# Reading the interface of a KOW domain minibinder

The target is a KOW domain-containing protein from Burkholderiaceae, possibly just one domain of it: MASKSGDEVKVGDTLIVGFNGGIAQVKALRPYQGQLLELMGEGTQIASFHGTPAEMTLCAKSVFNVA

The starting design is an 89-residue minibinder: MSLLERYGVDLRRPQQVVRYRGVEIRIQRIRDADGNPWIAIVPRFPPELLIDPDDNGDVALQIPLSASESEFDADLALAEALIDRVADQ

Computed backbone of the complex, before any changes:
């Protein structure tokens, strides 16, 4: 099982997004441009997913499980 | 002393909440597709502090349970720094 930093996640990657171990495939990515950018790191992205309305901010300084 | 010790965090609990400057940090176990345990660390900002439309989604920090103590501390420190930025604005 691979992991990626938040800035390395791509459209089509499958991430763990839910409390019950739910997985969702990244539908779209856009750059995070909010007040927390310098703390989370350049390249931080906001992900939307197929099959759910939830969005997740992919902090560039964090790793994410990618299936 | 690590931040895990300062907060009294037990990574075996399925869910727990700690507070920093009045803001909850939710810490919970999740599992990947292979069943391997991870930890999600989610600061829960009061909505009155989130004026930016990009802050409508969750900021989740994820880390495998197998990670080192210093890696866990780094994620907790980042959560504190995010709270500081929001609270100090």
């Amino acid at each position: 099982m691979a992991s990626k930093s938040g800035d390395e996640v791509k459209v089509g990657d499958t991430l763990i997004v839910g409390f019950n171990g739910g997985i969702a495939q990244v539908k779209a990515l856009r750059p995070y441009q909010g007040q927390l950018l310098e703390l989370m790191g350049e390249g931080t992205q906001i992900a939307s997913f197929h099959g759910t309305p939830a969005e997740m901010t992919l902090c560039a300084k964090s790793v994410f499980n990618v299936a | 002393m690590s931040l895990l010790e300062r907060y009294g965090v037990d990574l075996r609990r399925p869910q727990q909440v700690v507070r920093y400057r009045g803001v909850e940090i939710r810490i919970q176990r999740i599992r990947d597709a292979d069943g391997n345990p991870w930890i999600a660390i989610v600061p829960r900002f009061p909505p009155e502090l989130l004026i930016d439309p990009d802050d409508n989604g969750d900021v989740a920090l994820q880390i495998p349970l197998s990670a080192s103590e210093s890696e866990f501390d780094a994620d907790l420190a980042l959560a504190e720094a995010l709270i500081d930025r929001v609270a100090d604005q």

The binder's strands cover target I16, F19 and much of the stretch from M56 to N65. A binder loop meets target Y32 through Q35, and the binder's second helix rests on target L36, L39 and M40.

Every verdict on binding, like every structure here, comes from computation rather than measurement. Each variant mutates the incumbent, the best binder so far, and is compared with it.

## The strands and neighboring loops

Binder I30 touches target I16, while helix residue L82 meets target L36, L39 and M40. What do I30V and L82M do?

Result: Predicted binding is weaker. V30 has no steady contact, and M82 loses target L39. Reduced hydrophobic packing at either site could be responsible.

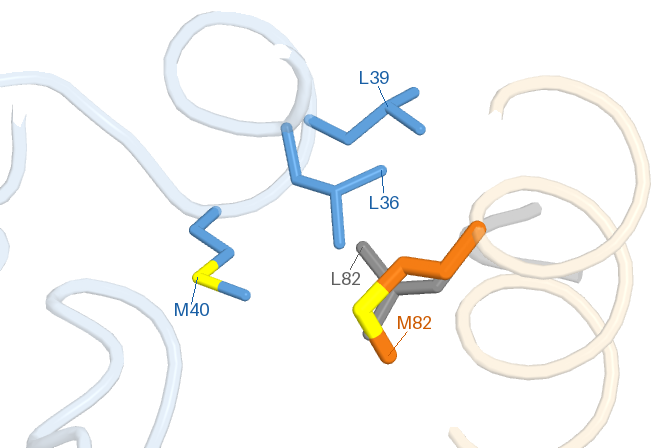
L82M, old side chain in gray and new in orange, with target L36, L39 and M40 in blue. Only one of the repeated predictions is pictured each time, with dashes for its possible hydrogen bonds; the description keeps to bonds found in a majority of the models.

On the binder's strands, Q28 lies against target F19, and W38 against target V63, F64 and N65. How do Q28L and W38G fare?

Result: The variant is a poorer predicted binder. L28 shifts to target G18, and G38 makes no lasting contact. Losing the broad aromatic ring is a likely cause, though it is not isolated.

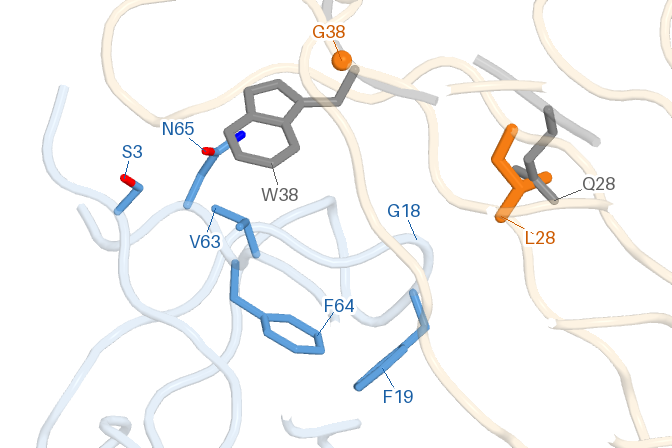
W38G and Q28L with target G18, F19, V63, F64 and N65.

Binder loop residue N56 has no steady target partner. What happens with N56T?

Result: The modelled interaction gets stronger, and N56T is carried forward. T56 hydrogen-bonds to target R30 and E55, while binder D54 gains a bond to the target G34 backbone. Branched threonine may help organize the loop.

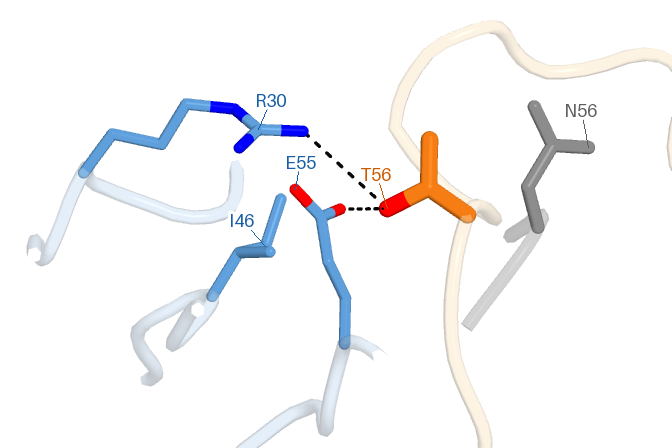
N56T with target R30, I46 and E55.

Binder D34, in another loop, also lacks a steady partner. Does D34S matter?

Result: Predicted binding is about the same, so the incumbent stays. S34 only grazes target M1, probably contributing little.

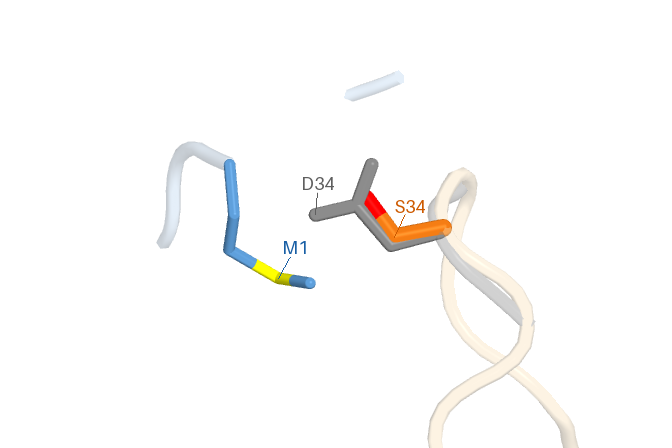
D34S with target M1.

## The acidic loop and the helix

Binder D52 touches target G34 and Q35, hydrogen-bonding to the latter's backbone, and binder L82 meets target L36 and L39. What follows from D52Y and L82V?

Result: Predicted binding is far weaker. Y52 touches target Q35 without the hydrogen bond, and V82 loses target L39. Both a polar anchor and some helix packing seem to suffer.

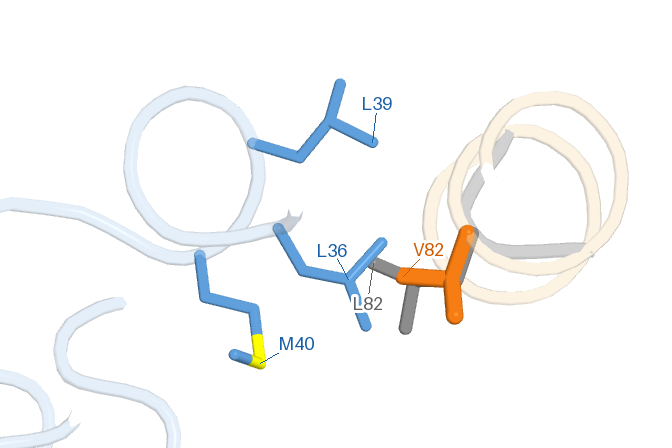
L82V with target L36, L39 and M40.

Binder R85 lies on target L36 and L39 and forms a salt bridge with target E38. Both it and binder Q89 hydrogen-bond to target Q35. What about R85M with Q89L?

Result: The modelled interaction gets weaker. Both replacements touch the target, but the salt bridge and hydrogen bonds vanish, suggesting that this edge rewards polar tips.

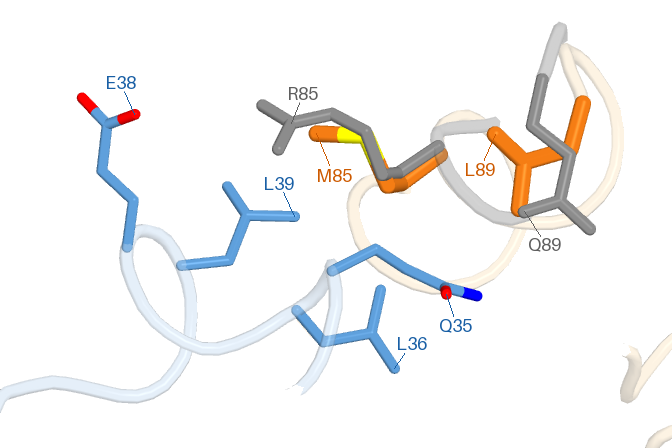
R85M and Q89L with target Q35, L36, E38 and L39.

## Across the binder's sheet

Binder R31, on the second strand, only brushes target I16. What does R31V change?

Result: Predicted binding holds level. V31 is equally peripheral, which may explain why the charge is dispensable.

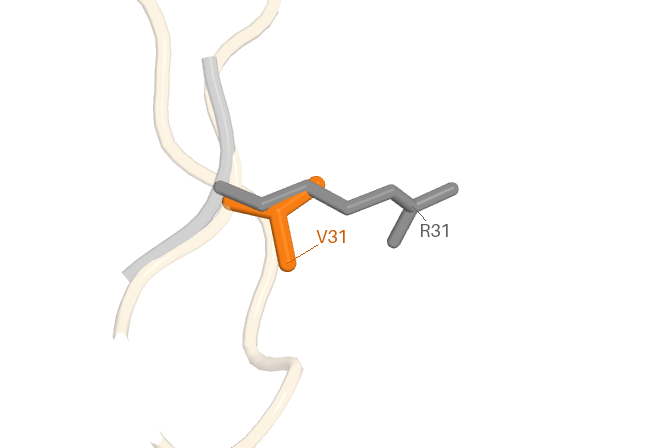
R31V, with no target residue near enough to draw.

Binder Q28 now skims target G18, as R31 does target I16. How do Q28E and R31Y compare?

Result: The variant is an equivalent predicted binder. Both contacts remain marginal, apparently too light for the new chemistry to register.

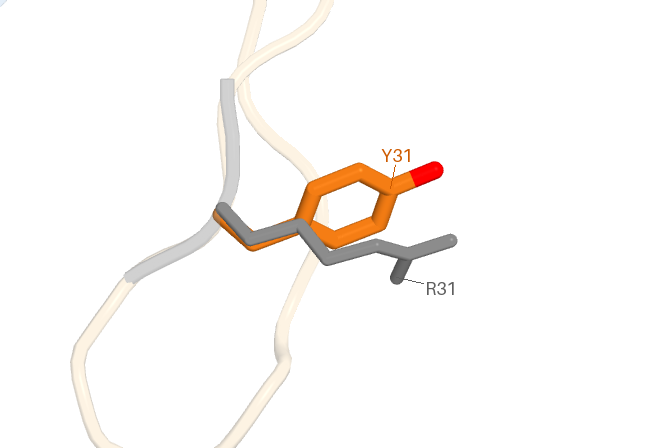
R31Y, with no target residue in drawing range.

Binder A60, on the fourth strand, sits against target M56. Does A60T make a difference?

Result: The modelled interaction is essentially unchanged. T60 keeps target M56, adds target F64 and forms a backbone hydrogen bond with target T57. The contacts do not explain the lack of gain.

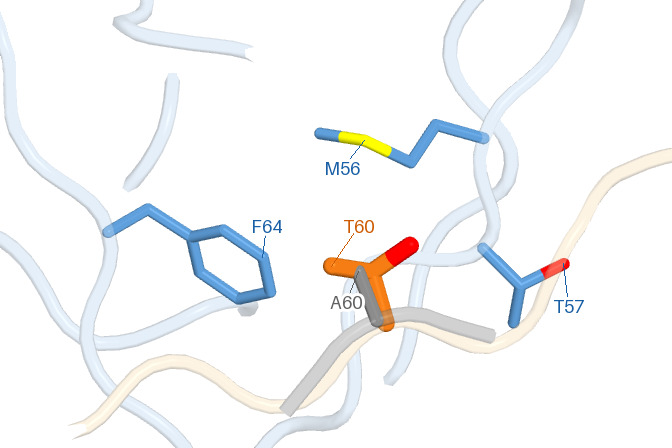
A60T with target M56, T57 and F64.

Binder A40, on the third strand, has no consistent target contact. What comes of A40S?

Result: Predicted binding is much the same, presumably because S40 also stays out of contact. The incumbent still carries only N56T.

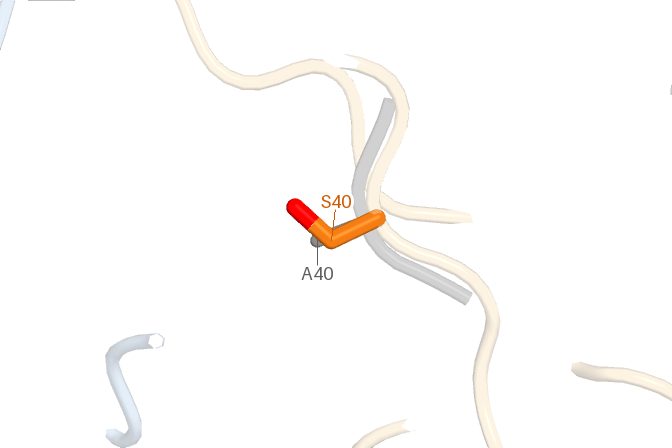
A40S, with no target residue close enough to show.

## The loop, fourth strand and helix together

Binder D52 holds the target Q35 backbone, and helix residue A81 touches target L39. Where do D52H and A81I lead?

Result: This is a far poorer predicted binder. H52 bonds to the target Q33 backbone instead, and binder D54 loses its bond to target G34. I81 retains target L39, but binder L78 loses it. Loop rearrangement or helix crowding could be to blame.

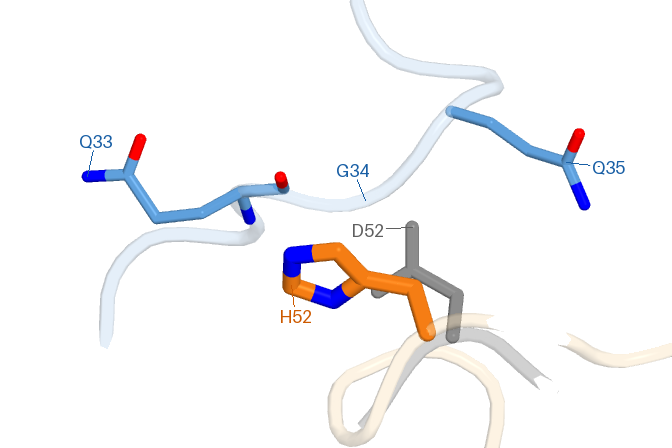
D52H with target Q33, G34 and Q35.

Binder L61 rests on target C59, and binder A81 on target L39. What is the effect of L61P with A81E?

Result: The modelled interaction gets much weaker. P61 moves to target S62, and binder Q62 loses its hold on target S62 and F64. Proline may distort the strand, while E81 puts a charge against nonpolar target L39.

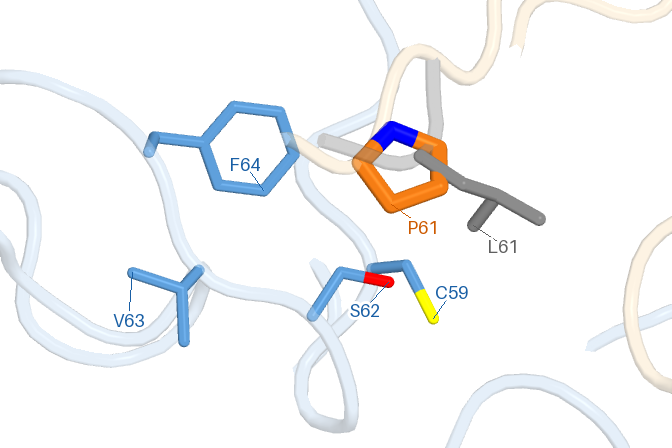
L61P with target C59, S62, V63 and F64.

Binder D58 pairs backbones with target T57, and binder A60 touches target M56. How do D58L and A60G perform?

Result: Predicted binding is stronger, and both mutations join the incumbent. L58 keeps the pairing and takes over contact with target M56, while G60 also pairs with target T57. Leucine plausibly suits a methionine neighbor better than aspartate does, although this variant cannot divide the credit.

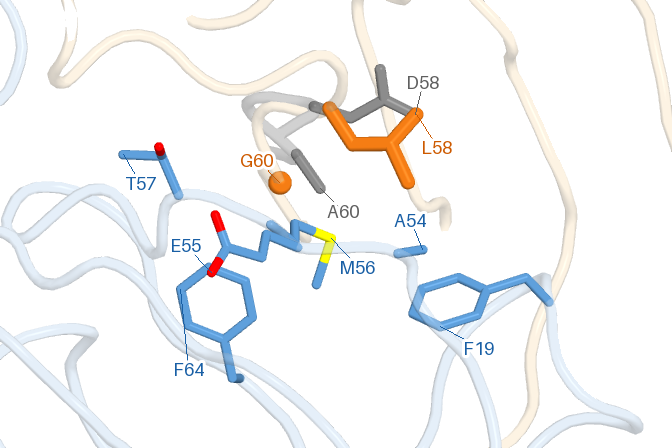
D58L and A60G with target M56, T57 and F64.

Binder T56 now touches target I46 and E55 and hydrogen-bonds to target T57, while binder L61 still meets target C59. What do T56G and L61F bring?

Result: Predicted binding becomes far weaker. G56 has no stable contact, whereas F61 reaches target C59 and S62. Glycine probably loosens the loop, though the bulky ring may also contribute.

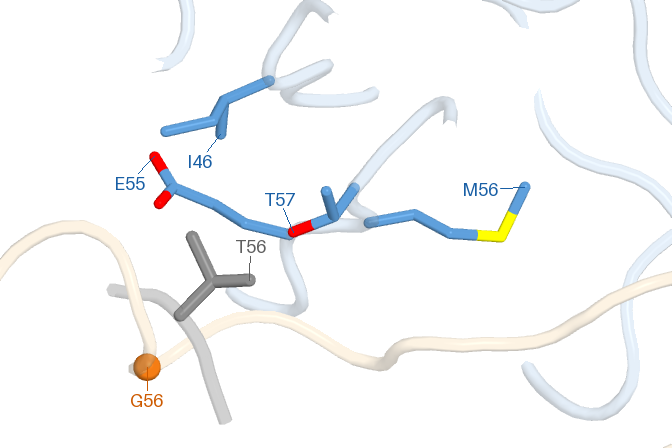
T56G with target I46, E55, M56 and T57.

Binder D52 and D54 hydrogen-bond to the target backbone from Q33 to Q35, and D54 also touches target Y32 and I46. What happens with D52K and D54E?

Result: The variant is a much poorer predicted binder. K52 disengages, and E54 merely touches target G34. Backbone NH groups suit carboxylates, so reversing one charge and extending the other likely spoils the fit.

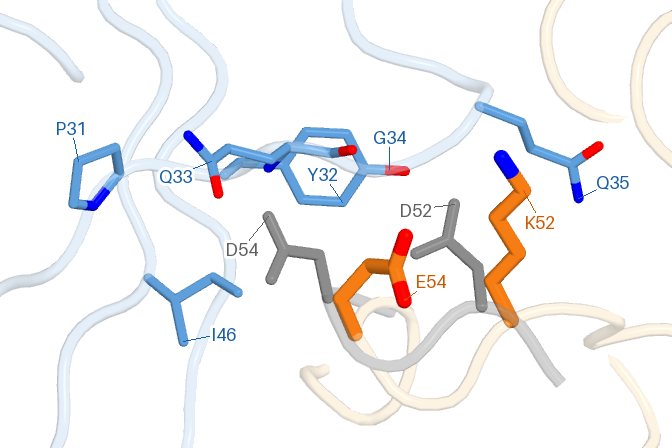
D54E and D52K with target Y32, Q33, G34, Q35 and I46.

With binder D54 bonded to target Q33 and G34, and binder A81 against target L39, how do D54P and A81I fare?

Result: The modelled interaction is far weaker. I81 keeps its partner, but P54 loses steady contact, as does binder D52. Proline cannot replace the carboxylate's bonds and may reshape the whole loop.

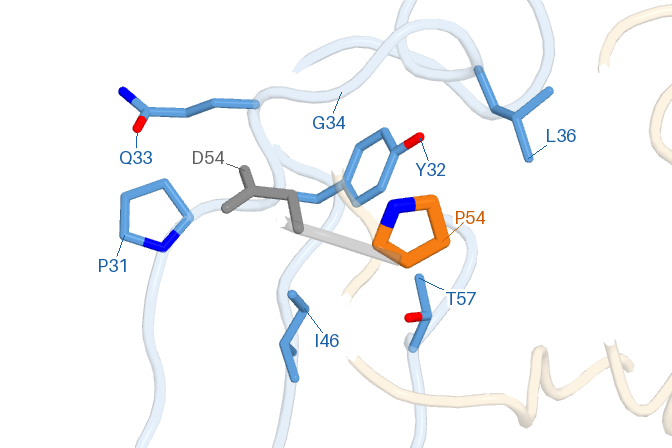
D54P with target Y32, Q33, G34 and I46.

## The second and fourth strands

Binder Q28 lies against target G18, and binder L61 against target C59. What do Q28D and L61M yield?

Result: This is a better predicted binder, and it becomes the incumbent. D28 stays on target G18, M61 shifts to target S62, and binder I30 gains target V17. A shorter side chain at 28 or a flexible one at 61 may let the sheet settle.

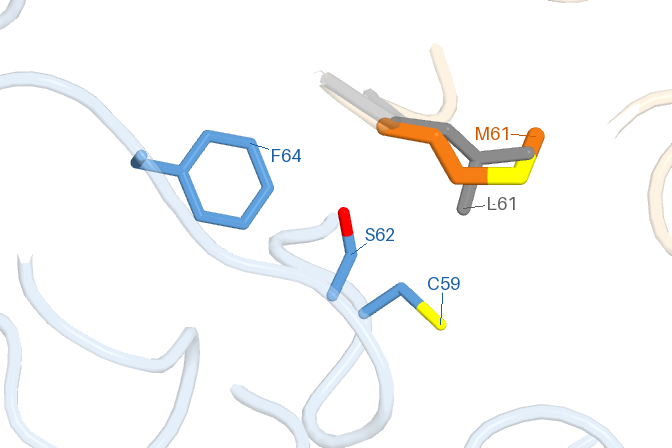
L61M with target C59, S62 and F64.

Binder I30 covers target I16 and V17, and helix residue L78 meets target L39. What about I30A with L78I?

Result: Predicted binding is much weaker. A30 keeps only target I16, and I78 leaves target L39, just grazing target C59 and K61. Some loop hydrogen bonds also disappear, suggesting that altered packing shifts the wider interface.

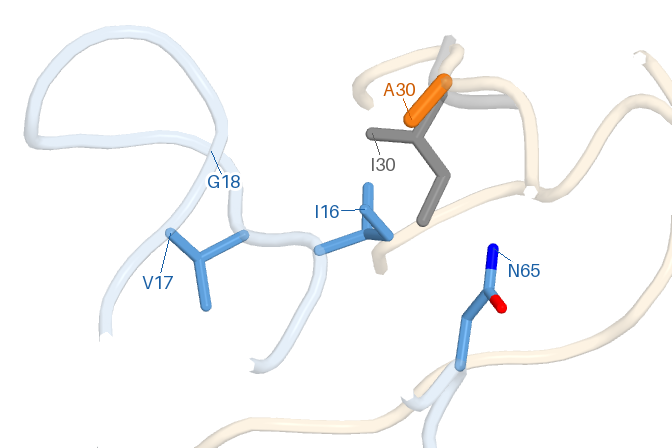
I30A with target I16, V17, G18 and N65.

Binder G60 pairs backbones with target T57. What does the reversion G60A do?

Result: The modelled interaction gets weaker. A60 keeps the pairing and adds target M56 and F64, but binder I30 loses target I16 and V17. Since threonine earlier matched alanine, perhaps either side chain props the sheet away where glycine lets it settle.

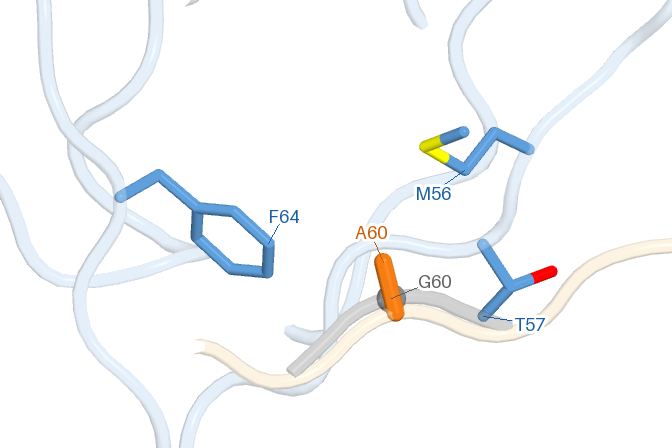
G60A with target M56, T57 and F64.

## The whole interface

The best design carries Q28D, N56T, D58L, A60G and L61M. It is a far better predicted binder than the start, with a confidently modelled interface.

Its sequence is: MSLLERYGVDLRRPQQVVRYRGVEIRIDRIRDADGNPWIAIVPRFPPELLIDPDDTGLVGMQIPLSASESEFDADLALAEALIDRVADQ

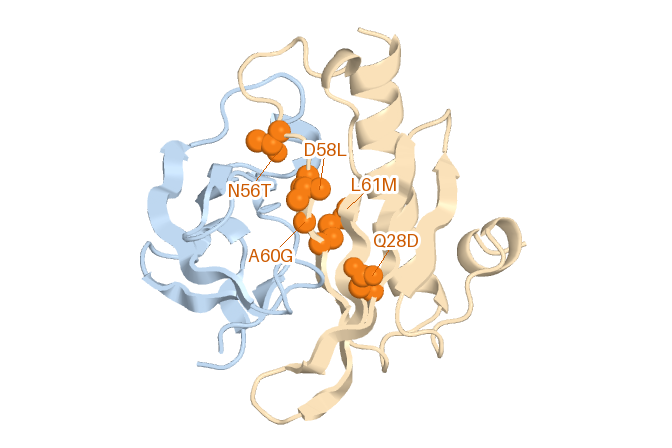
The final complex, target in pale blue and binder in pale orange, with side chains that differ from the start as orange spheres.

The predictions favor a binder loop with aspartates at 52 and 54 facing the target backbone from Q33 to Q35, followed by threonine at 56. On the fourth strand they favor binder L58 and G60 paired with target T57, and M61 in combination with D28 on the second.

Large nonpolar side chains appear useful on both flanks: binder I30 and W38 against target I16, V17 and V63, and binder L78 and L82 against target L36, L39 and M40. Binder R85 and Q89 supply polar partners for target E38 and Q35, while binder positions 31, 34 and 40 tolerate the substitutions tried.

Although most of the evidence comes from paired mutations, the predictions argue against replacing the anchoring aspartates, trimming the hydrophobic flanks, or putting proline at binder position 54 or 61.